The target was the ribonuclease VapC from Pseudomonadota.

Target sequence: MAVLYLLDTNMVIYLQRGVPSVLQRLIAAGRQRVALPSLVVAELAYGVEKSTHQARNRQRLEQFLREIAVLPWTHQAMWHYAKHCHALRQKGQPIGQMDLLIASQALALDAVLVTNNTREFERIDGLKLENWAA

Starting minibinder sequence: SEEISDEELVELLMELLKQLKEIAESGDDDIESIIKAVKDFFKKAQFSPEQAEFVIFLLQAIFGELREELEFLRKEVKKSFSQ

Structure prediction before any mutation:
Amino acid sequence: MAVLYLLDTNMVIYLQRGVPSVLQRLIAAGRQRVALPSLVVAELAYGVEKSTHQARNRQRLEQFLREIAVLPWTHQAMWHYAKHCHALRQKGQPIGQMDLLIASQALALDAVLVTNNTREFERIDGLKLENWAA
Amino acid sequence: SEEISDEELVELLMELLKQLKEIAESGDDDIESIIKAVKDFFKKAQFSPEQAEFVIFLLQAIFGELREELEFLRKEVKKSFSQ
């Protein structure tokens, strides 16, 4: 069974910077097994909107998205979201709403979430995590 | 034994990316210098077809404004492996 990897926003930034450990892991995984959550793309698009060089950065983002698959958030993630949102609030350990939506998508796809923010995401039971920046 | 390892590929890529970023930061928008650097990179070692495809993918992902030039190189690299 091929493993699916979902990159968070910081991992995309590190890829664009050419961080060696991210490059090595991407080579080992194979680019066809790597995708972006659509919500990560929304965060990247916001970065373009607030940037000084909007036109150039938009072109770069559009070209980048031609090379990596983007996967939509679907209702199949809804019960993962609801369950973990409730559990974390009961523990007094809320997580950012965007991060929880991304994590719920990874759970629904049985994917590995690739992030350097492992302390936050470790609180979500069953979520597969890797940090390609480490 | 002729093809470089993935670790050697990463080392060469780090040097290339540093070189390309220096060209871009110098204020010289010199697409020819960037393309020359990429062509010279492919002469530095024996790359597998998969390694060569990854390099082009990465450069297109980072330097999207060079997509057509890099797509031309992709076709040339594939042609050399088909022989």
């Amino acid at each position: 069974m091929a493993v699916l990897y979902l990159l968070d926003t910081n991992m995309v930034i590190y890829l664009q910077r050419g961080v060696p450990s991210v490059l090595q892991r991407l080579i080992a995984a194979g680019r066809q097994r790597v995708a972006l959550p659509s919500l990560v793309v929304a965060e990247l698009a916001y970065g373009v909107e607030k940037s000084t060089h909007q036109a150039r950065n938009r072109q770069r983002l559009e070209q980048f998205l031609r090379e990596i698959a983007v996967l939509p958030w679907t209702h199949q993630a809804m019960w993962h979201y609801a369950k973990h949102c409730h559990a974390l609030r009961q523990k007094g350990q809320p997580i950012g709403q965007m991060d929880l939506l991304i994590a719920s998508q990874a759970l629904a796809l049985d994917a590995v979430l690739v992030t350097n923010n492992t302390r936050e995401f470790e609180r979500i039971d069953g979520l597969k995590l890797e940090n390609w920046a480490a | 034994s002729e093809e470089i390892s993935d670790e050697e590929l990463v080392e060469l890529l780090m040097e290339l990316l540093k070189q390309l970023k220096e060209i871009a930061e110098s204020g010289d928008d010199d697409i020819e210098s960037i393309i020359k650097a990429v062509k010279d990179f492919f002469k530095k070692a024996q790359f597998s077809p998969e390694q060569a495809e990854f390099v082009i993918f990465l450069l297109q992902a980072i330097f999207g404004e060079l997509r057509e030039e890099l797509e031309f190189l992709r076709k040339e690299v594939k042609k050399s492996f088909s022989q």

Every structure and binding outcome described here was predicted by computation, not measured.

## Mutant 1: positions 17 and 65

Binder leucine 17 was changed to alanine and glutamate 65 to lysine. Leu17 had grazed the target's Gly18 and Leu23, while Glu65, in a loop, formed a salt bridge with its Arg60. With these mutations, predicted binding weakened sharply. No reliable complex emerged. A positive charge facing the arginine may have been responsible, as may the loss of leucine's bulk.

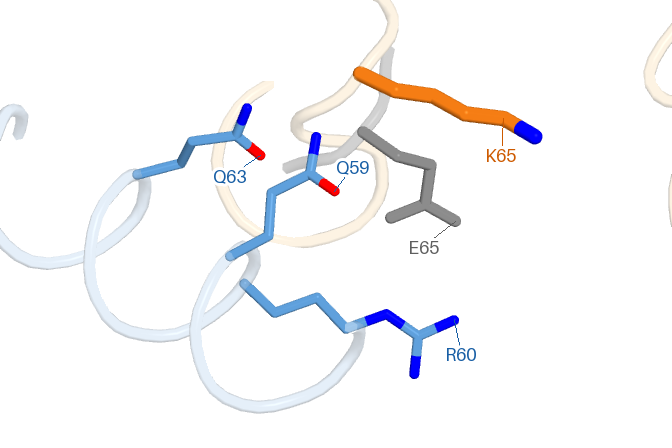
Glutamate 65 to lysine near target Gln59, Arg60 and Gln63, with the old side chain gray, the new one orange and target residues blue. Dashes in these pictures mark polar contacts in a single prediction; the text counts only contacts that most of the models share.

## Mutant 2: positions 21 and 54

Lysine 21, hydrogen-bonded to the target's Arg17 backbone, became tyrosine, and phenylalanine 54, resting on its Leu26 and Ile27, became tryptophan. When these entered the baseline, still the starting design, predicted binding held steady. The binder sat differently: Tyr21 met the target's Pro20 and Gly18 backbone, and Trp54 its Leu26, Arg31, Glu67 and Ile68. The larger rings apparently traded one fit for a comparable one, and neither was kept.

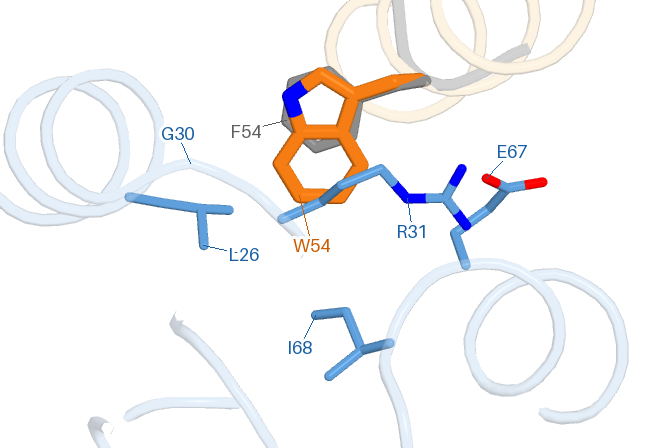
Phenylalanine 54 to tryptophan near target Leu26, Arg31, Glu67 and Ile68, with the old binder overlaid on the new pose.

## Mutant 3: position 9

Leucine 9, which lay against the target's Ile27 from helix 1, became tryptophan. Should the binder carry this mutation, its affinity was expected to fall. Trp9 still met Ile27, and its helix gained contacts, but binder Asp6, Leu58 and Ile62 lost the target's Ile27, Leu23 and Gln16 respectively. The bulky ring may have favored helix 1 at the expense of helix 3.

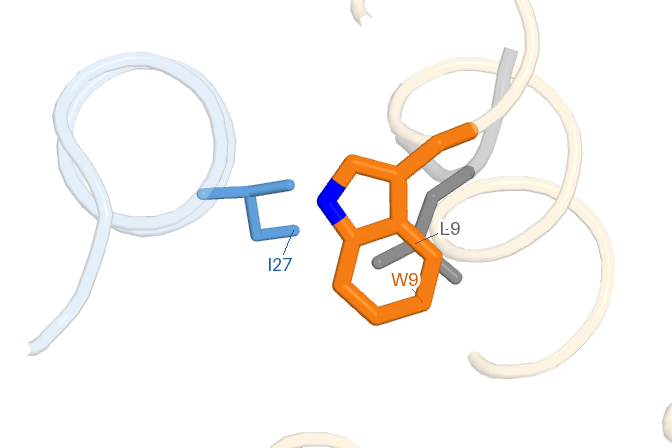
Leucine 9 to tryptophan beside target Ile27, with the old binder overlaid on the new pose.

## Mutant 4: position 60

Glutamine 60, in helix 3 against the target's Glu67, became histidine. With this mutation, modelled binding improved, giving a new baseline. His60 kept the same partner, while binder Arg74 gained a salt bridge to it and Val10 reached the target's Leu23. Binder Glu71 also approached that glutamate, a potential repulsion. The benefit may have come indirectly, from a small resettling of the interface.

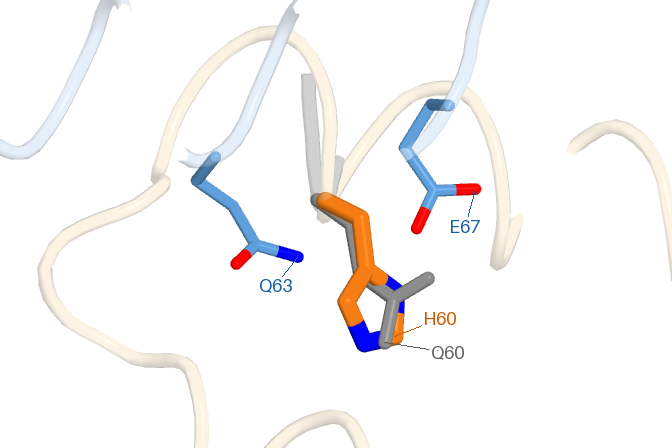
Glutamine 60 to histidine near target Gln63 and Glu67.

## Mutant 5: positions 6 and 10

Aspartate 6 became lysine and valine 10 became phenylalanine. The aspartate had touched the target's Ile27, and the valine its Pro20, Leu23 and Gln24. When the pair entered the baseline, predicted binding improved, and both were kept. Lys6 added contact with the target's Ala28, including a backbone hydrogen bond, and Phe10 extended to its Ile27. Fuller coverage of this largely nonpolar helix probably outweighed some lost helix 3 contacts, though neither mutation could be credited alone.

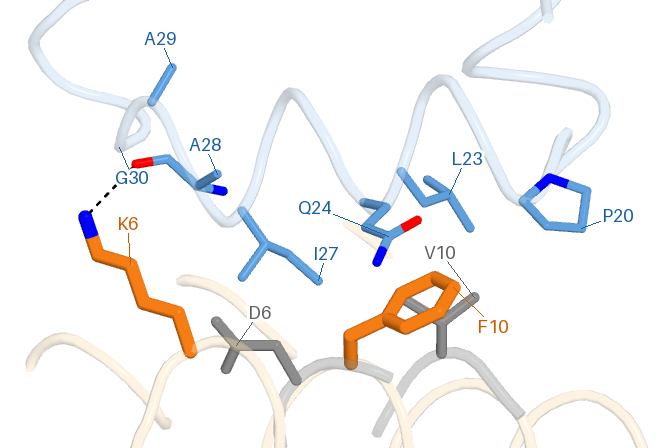
Valine 10 to phenylalanine and aspartate 6 to lysine near target Pro20, Leu23, Gln24, Ile27 and Ala28.

## Mutant 6: position 61

Alanine 61 became serine. It had rested on the target's Phe64 and hydrogen-bonded through its backbone to the target's Arg60. Should the binder carry serine here, its affinity was expected to stay about level. Both interactions survived, although binder Ile62 lost its backbone bond to that arginine. Serine was probably small enough to fit without adding anything, and alanine stayed.

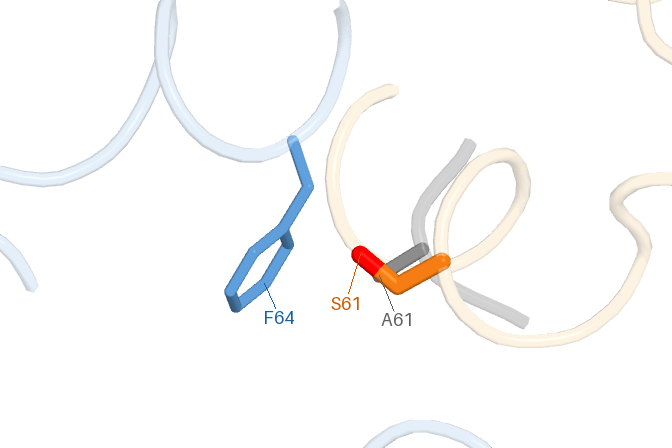
Alanine 61 to serine beside target Phe64.

## Mutant 7: positions 53 and 57

Glutamate 53, which brushed the target's Arg31, became lysine, and phenylalanine 57, set against its Arg31, Phe64 and Glu67, became leucine. With these mutations, computed binding weakened greatly. Lys53 found no stable partner and Leu57 lost the arginine, although binder Glu50 gained a salt bridge to it. Removing a ring from beside the arginine, adding positive charge nearby, or both could explain the drop.

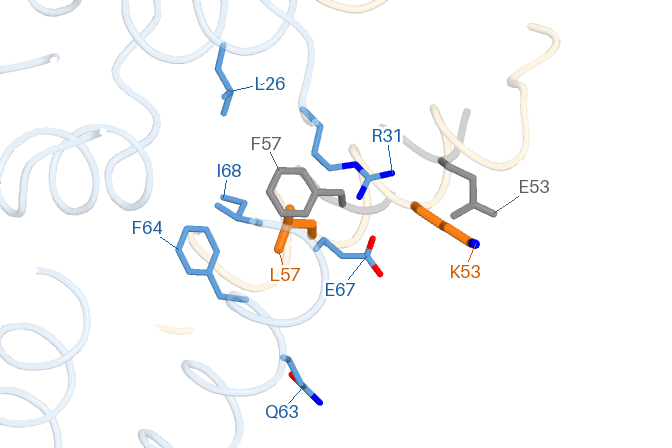
Phenylalanine 57 to leucine and glutamate 53 to lysine near target Arg31, Phe64 and Glu67.

## Mutant 8: positions 57 and 71

Phenylalanine 57, again starting against the target's Arg31, Phe64 and Glu67, became tyrosine, and glutamate 71, which skimmed its Gln63, became leucine. When these entered the baseline, predicted binding declined steeply. Tyr57 kept those partners and Leu71 had no lasting contact, while binder Leu9 and Phe10 lost the target's Ile27 and Leu23 respectively. The added hydroxyl may have fitted poorly, but the contacts did not explain so large a loss.

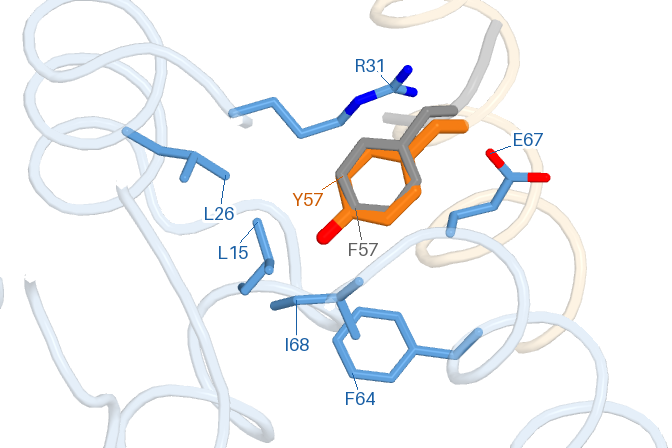
Phenylalanine 57 to tyrosine near target Leu26, Arg31, Phe64 and Glu67.

## Mutant 9: positions 10 and 50

Phenylalanine 10 became isoleucine and glutamate 50 became tyrosine. The ring had spanned the target's Pro20, Leu23, Gln24 and Ile27; the glutamate only grazed its Gln32. Should the binder carry both, its affinity was expected to fall a long way. Ile10 lost the proline and leucine, Tyr50 made only glancing contacts, and binder Phe57 left the target's Phe64. Reduced nonpolar coverage was a plausible cause, though the tyrosine may have contributed.

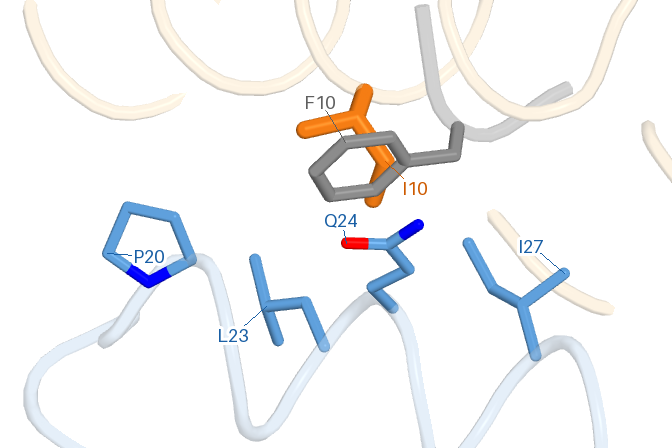
Phenylalanine 10 to isoleucine near target Pro20, Leu23, Gln24 and Ile27.

## Mutant 10: positions 57 and 61

Phenylalanine 57 became tryptophan and alanine 61 became glutamate. Both had rested on the target's Phe64, with the ring also meeting its Arg31 and Glu67, and the alanine backbone its Arg60. With these mutations, predicted binding weakened. Trp57 added the target's Leu26, and Glu61 hydrogen-bonded to its Gln16 and Phe64 backbone, but binder Phe10 lost the target's Leu23. Crowding, or the cost of partly burying a charge, may have outweighed the new contacts.

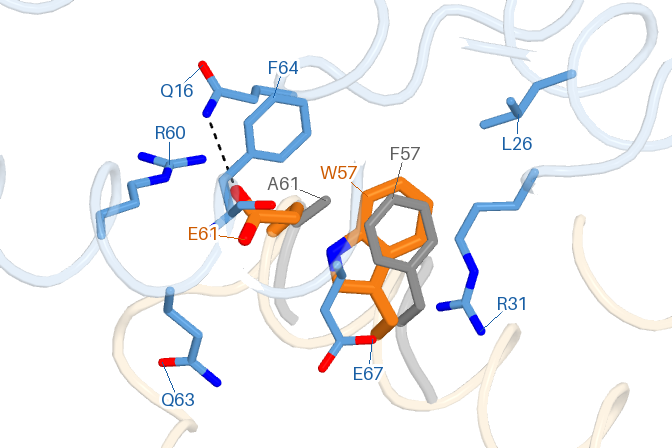
Phenylalanine 57 to tryptophan and alanine 61 to glutamate near target Gln16, Leu26, Arg31, Phe64 and Glu67.

## Mutant 11: positions 64 and 67

Glycine 64, a loop residue just reaching the target's Arg60, became proline, and arginine 67, against its Gln63 from helix 4, became isoleucine. When these entered the baseline, modelled binding improved, and both were retained. Pro64 settled against Arg60 and Ile67 met the target's Gln59 and Gln63, although binder Ala61 and Ile62 lost their backbone bonds to the arginine. A stiffer loop may have helped, as may removing a charge that initially lay near the target's Arg66.

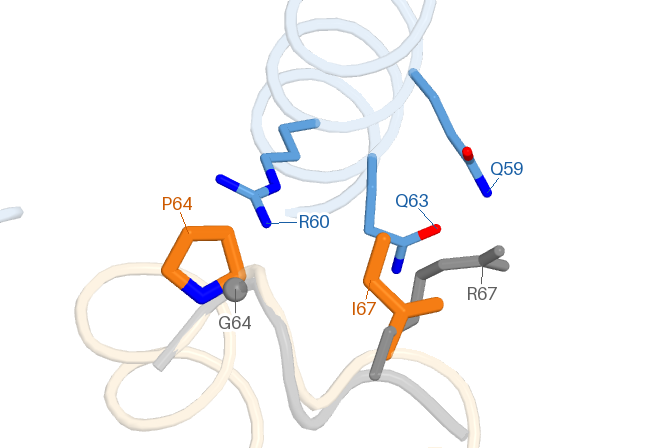
Arginine 67 to isoleucine and glycine 64 to proline near target Gln59, Arg60 and Gln63.

## Mutant 12: positions 58 and 65

Leucine 58, nestled against the target's Leu26 and Ile27, became arginine, and glutamate 65, now only brushing its Arg60, became leucine. Should the binder carry this pair, its affinity was expected to drop sharply. No trustworthy binding mode was found. Forcing a charge into a hydrophobic patch was the likelier cause, but this mutant, like the first, also lacked Glu65.

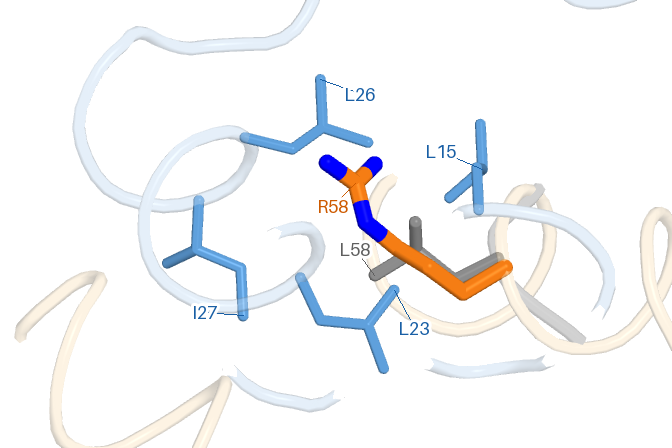
Leucine 58 to arginine near target Leu23, Leu26 and Ile27, with the mutant overlaid on the earlier design's pose.

## Mutant 13: positions 6 and 57

Lysine 6 became valine and phenylalanine 57 became lysine. Lys6 had engaged the target's Ile27 and Ala28, and Phe57 its Arg31, Phe64, Glu67 and Ile68. With these mutations, predicted binding weakened severely. The complex could not be modelled with confidence. Lysine probably made a poor substitute for a ring set among nonpolar groups and an arginine, though valine also lacked the reach of Lys6.

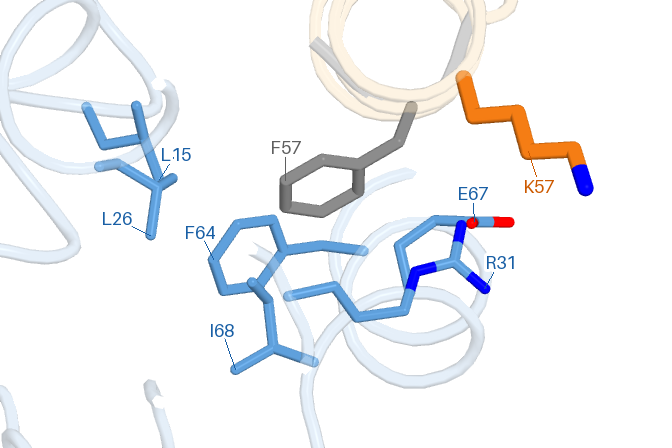
Phenylalanine 57 to lysine near target Arg31, Phe64, Glu67 and Ile68.

## Mutant 14: positions 60 and 64

Histidine 60, now against the target's Gln63, became serine, and proline 64, against its Arg60, reverted to glycine. When these entered the baseline, computed binding held steady. Ser60 had no regular partner and Gly64 only grazed the arginine, but the backbone bonds from binder Ala61 and Ile62 returned, perhaps compensating. Neither histidine nor proline seemed indispensable, though both stayed.

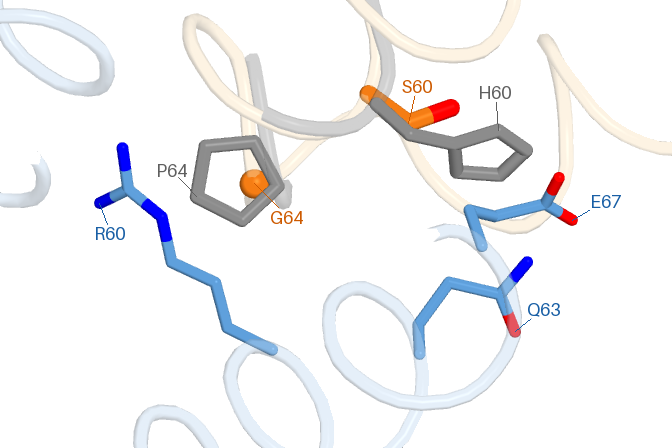
Proline 64 to glycine and histidine 60 to serine near target Arg60, Gln63 and Glu67.

## Mutant 15: positions 8 and 54

Glutamate 8, which had no stable target contact, became arginine, and phenylalanine 54, against the target's Leu26, Ile27 and Arg31, became leucine. Should the binder carry both, its affinity was expected to rise, and this became the baseline. Arg8 stayed off the interface and Leu54 kept only Ile27, while binder Phe57 gained the target's Leu26 and Phe10 lost its Leu23. The smaller leucine may have let Phe57 settle, though a charge effect from Arg8 remained possible.

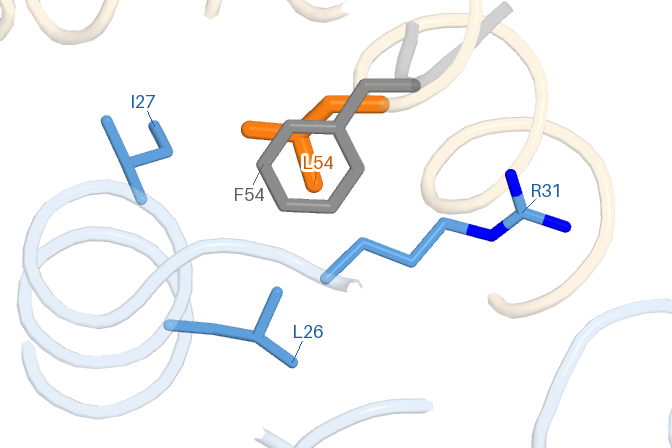
Phenylalanine 54 to leucine near target Leu26, Ile27 and Arg31.

## Mutant 16: position 64

Proline 64, lying against the target's Arg60, became glutamate. With this mutation, predicted binding weakened, and proline stayed. Glu64 touched the arginine without forming a salt bridge, and binder Arg74 drew near the target's like-charged Arg31. The loop may have preferred the backbone shapes available to proline or glycine.

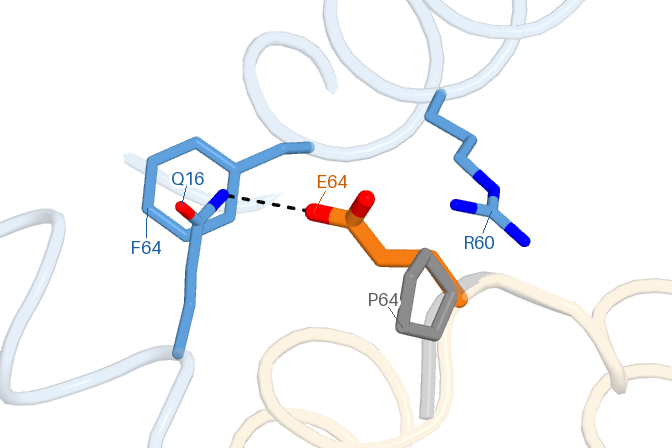
Proline 64 to glutamate near target Gln16, Arg60 and Phe64.

## What the predictions favored

The best design was mutant 15, which carried Lys6, Arg8, Phe10, Leu54, His60, Pro64 and Ile67. It was predicted to bind far better than the start, with a confidently modelled interface.

Final sequence: SEEISKERLFELLMELLKQLKEIAESGDDDIESIIKAVKDFFKKAQFSPEQAELVIFLLHAIFPELIEELEFLRKEVKKSFSQ

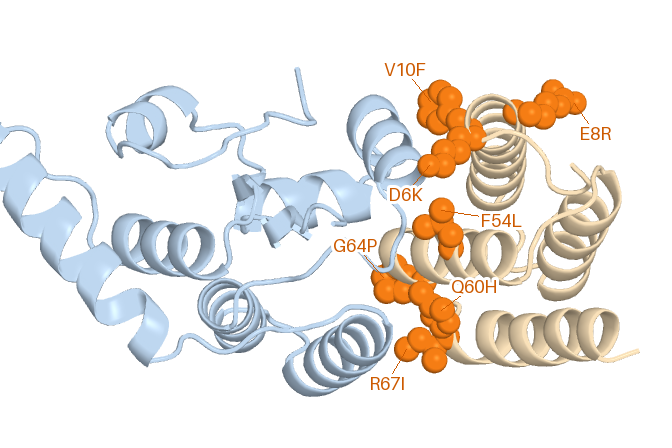
The final complex, with the target pale blue, the binder pale orange and side chains differing from the start as orange spheres.

The predictions favored nonpolar coverage of the target's Pro20, Leu23, Leu26 and Ile27 by binder Leu9, Phe10, Met14, Leu54, Leu58 and Ile62, with Lys6 reaching the target's Ala28 backbone. Binder Phe57 appeared central, joining that patch to the target's Arg31, Phe64, Glu67 and Ile68. Every mutant replacing it fared worse, although each carried a second mutation.

Beside the target's Phe64, a small residue suited binder position 61. At the polar edge, the favored arrangement set binder Pro64 against the target's Arg60, Ile67 against its Gln63, and His60 and Arg74 beside its Glu67.

The predictions argued against tryptophan at binder position 9 and glutamate at 64. Less certainly, because the mutations came in pairs, they disfavored shrinking Phe10, replacing Glu65, or placing a charge at 57, 58 or 61.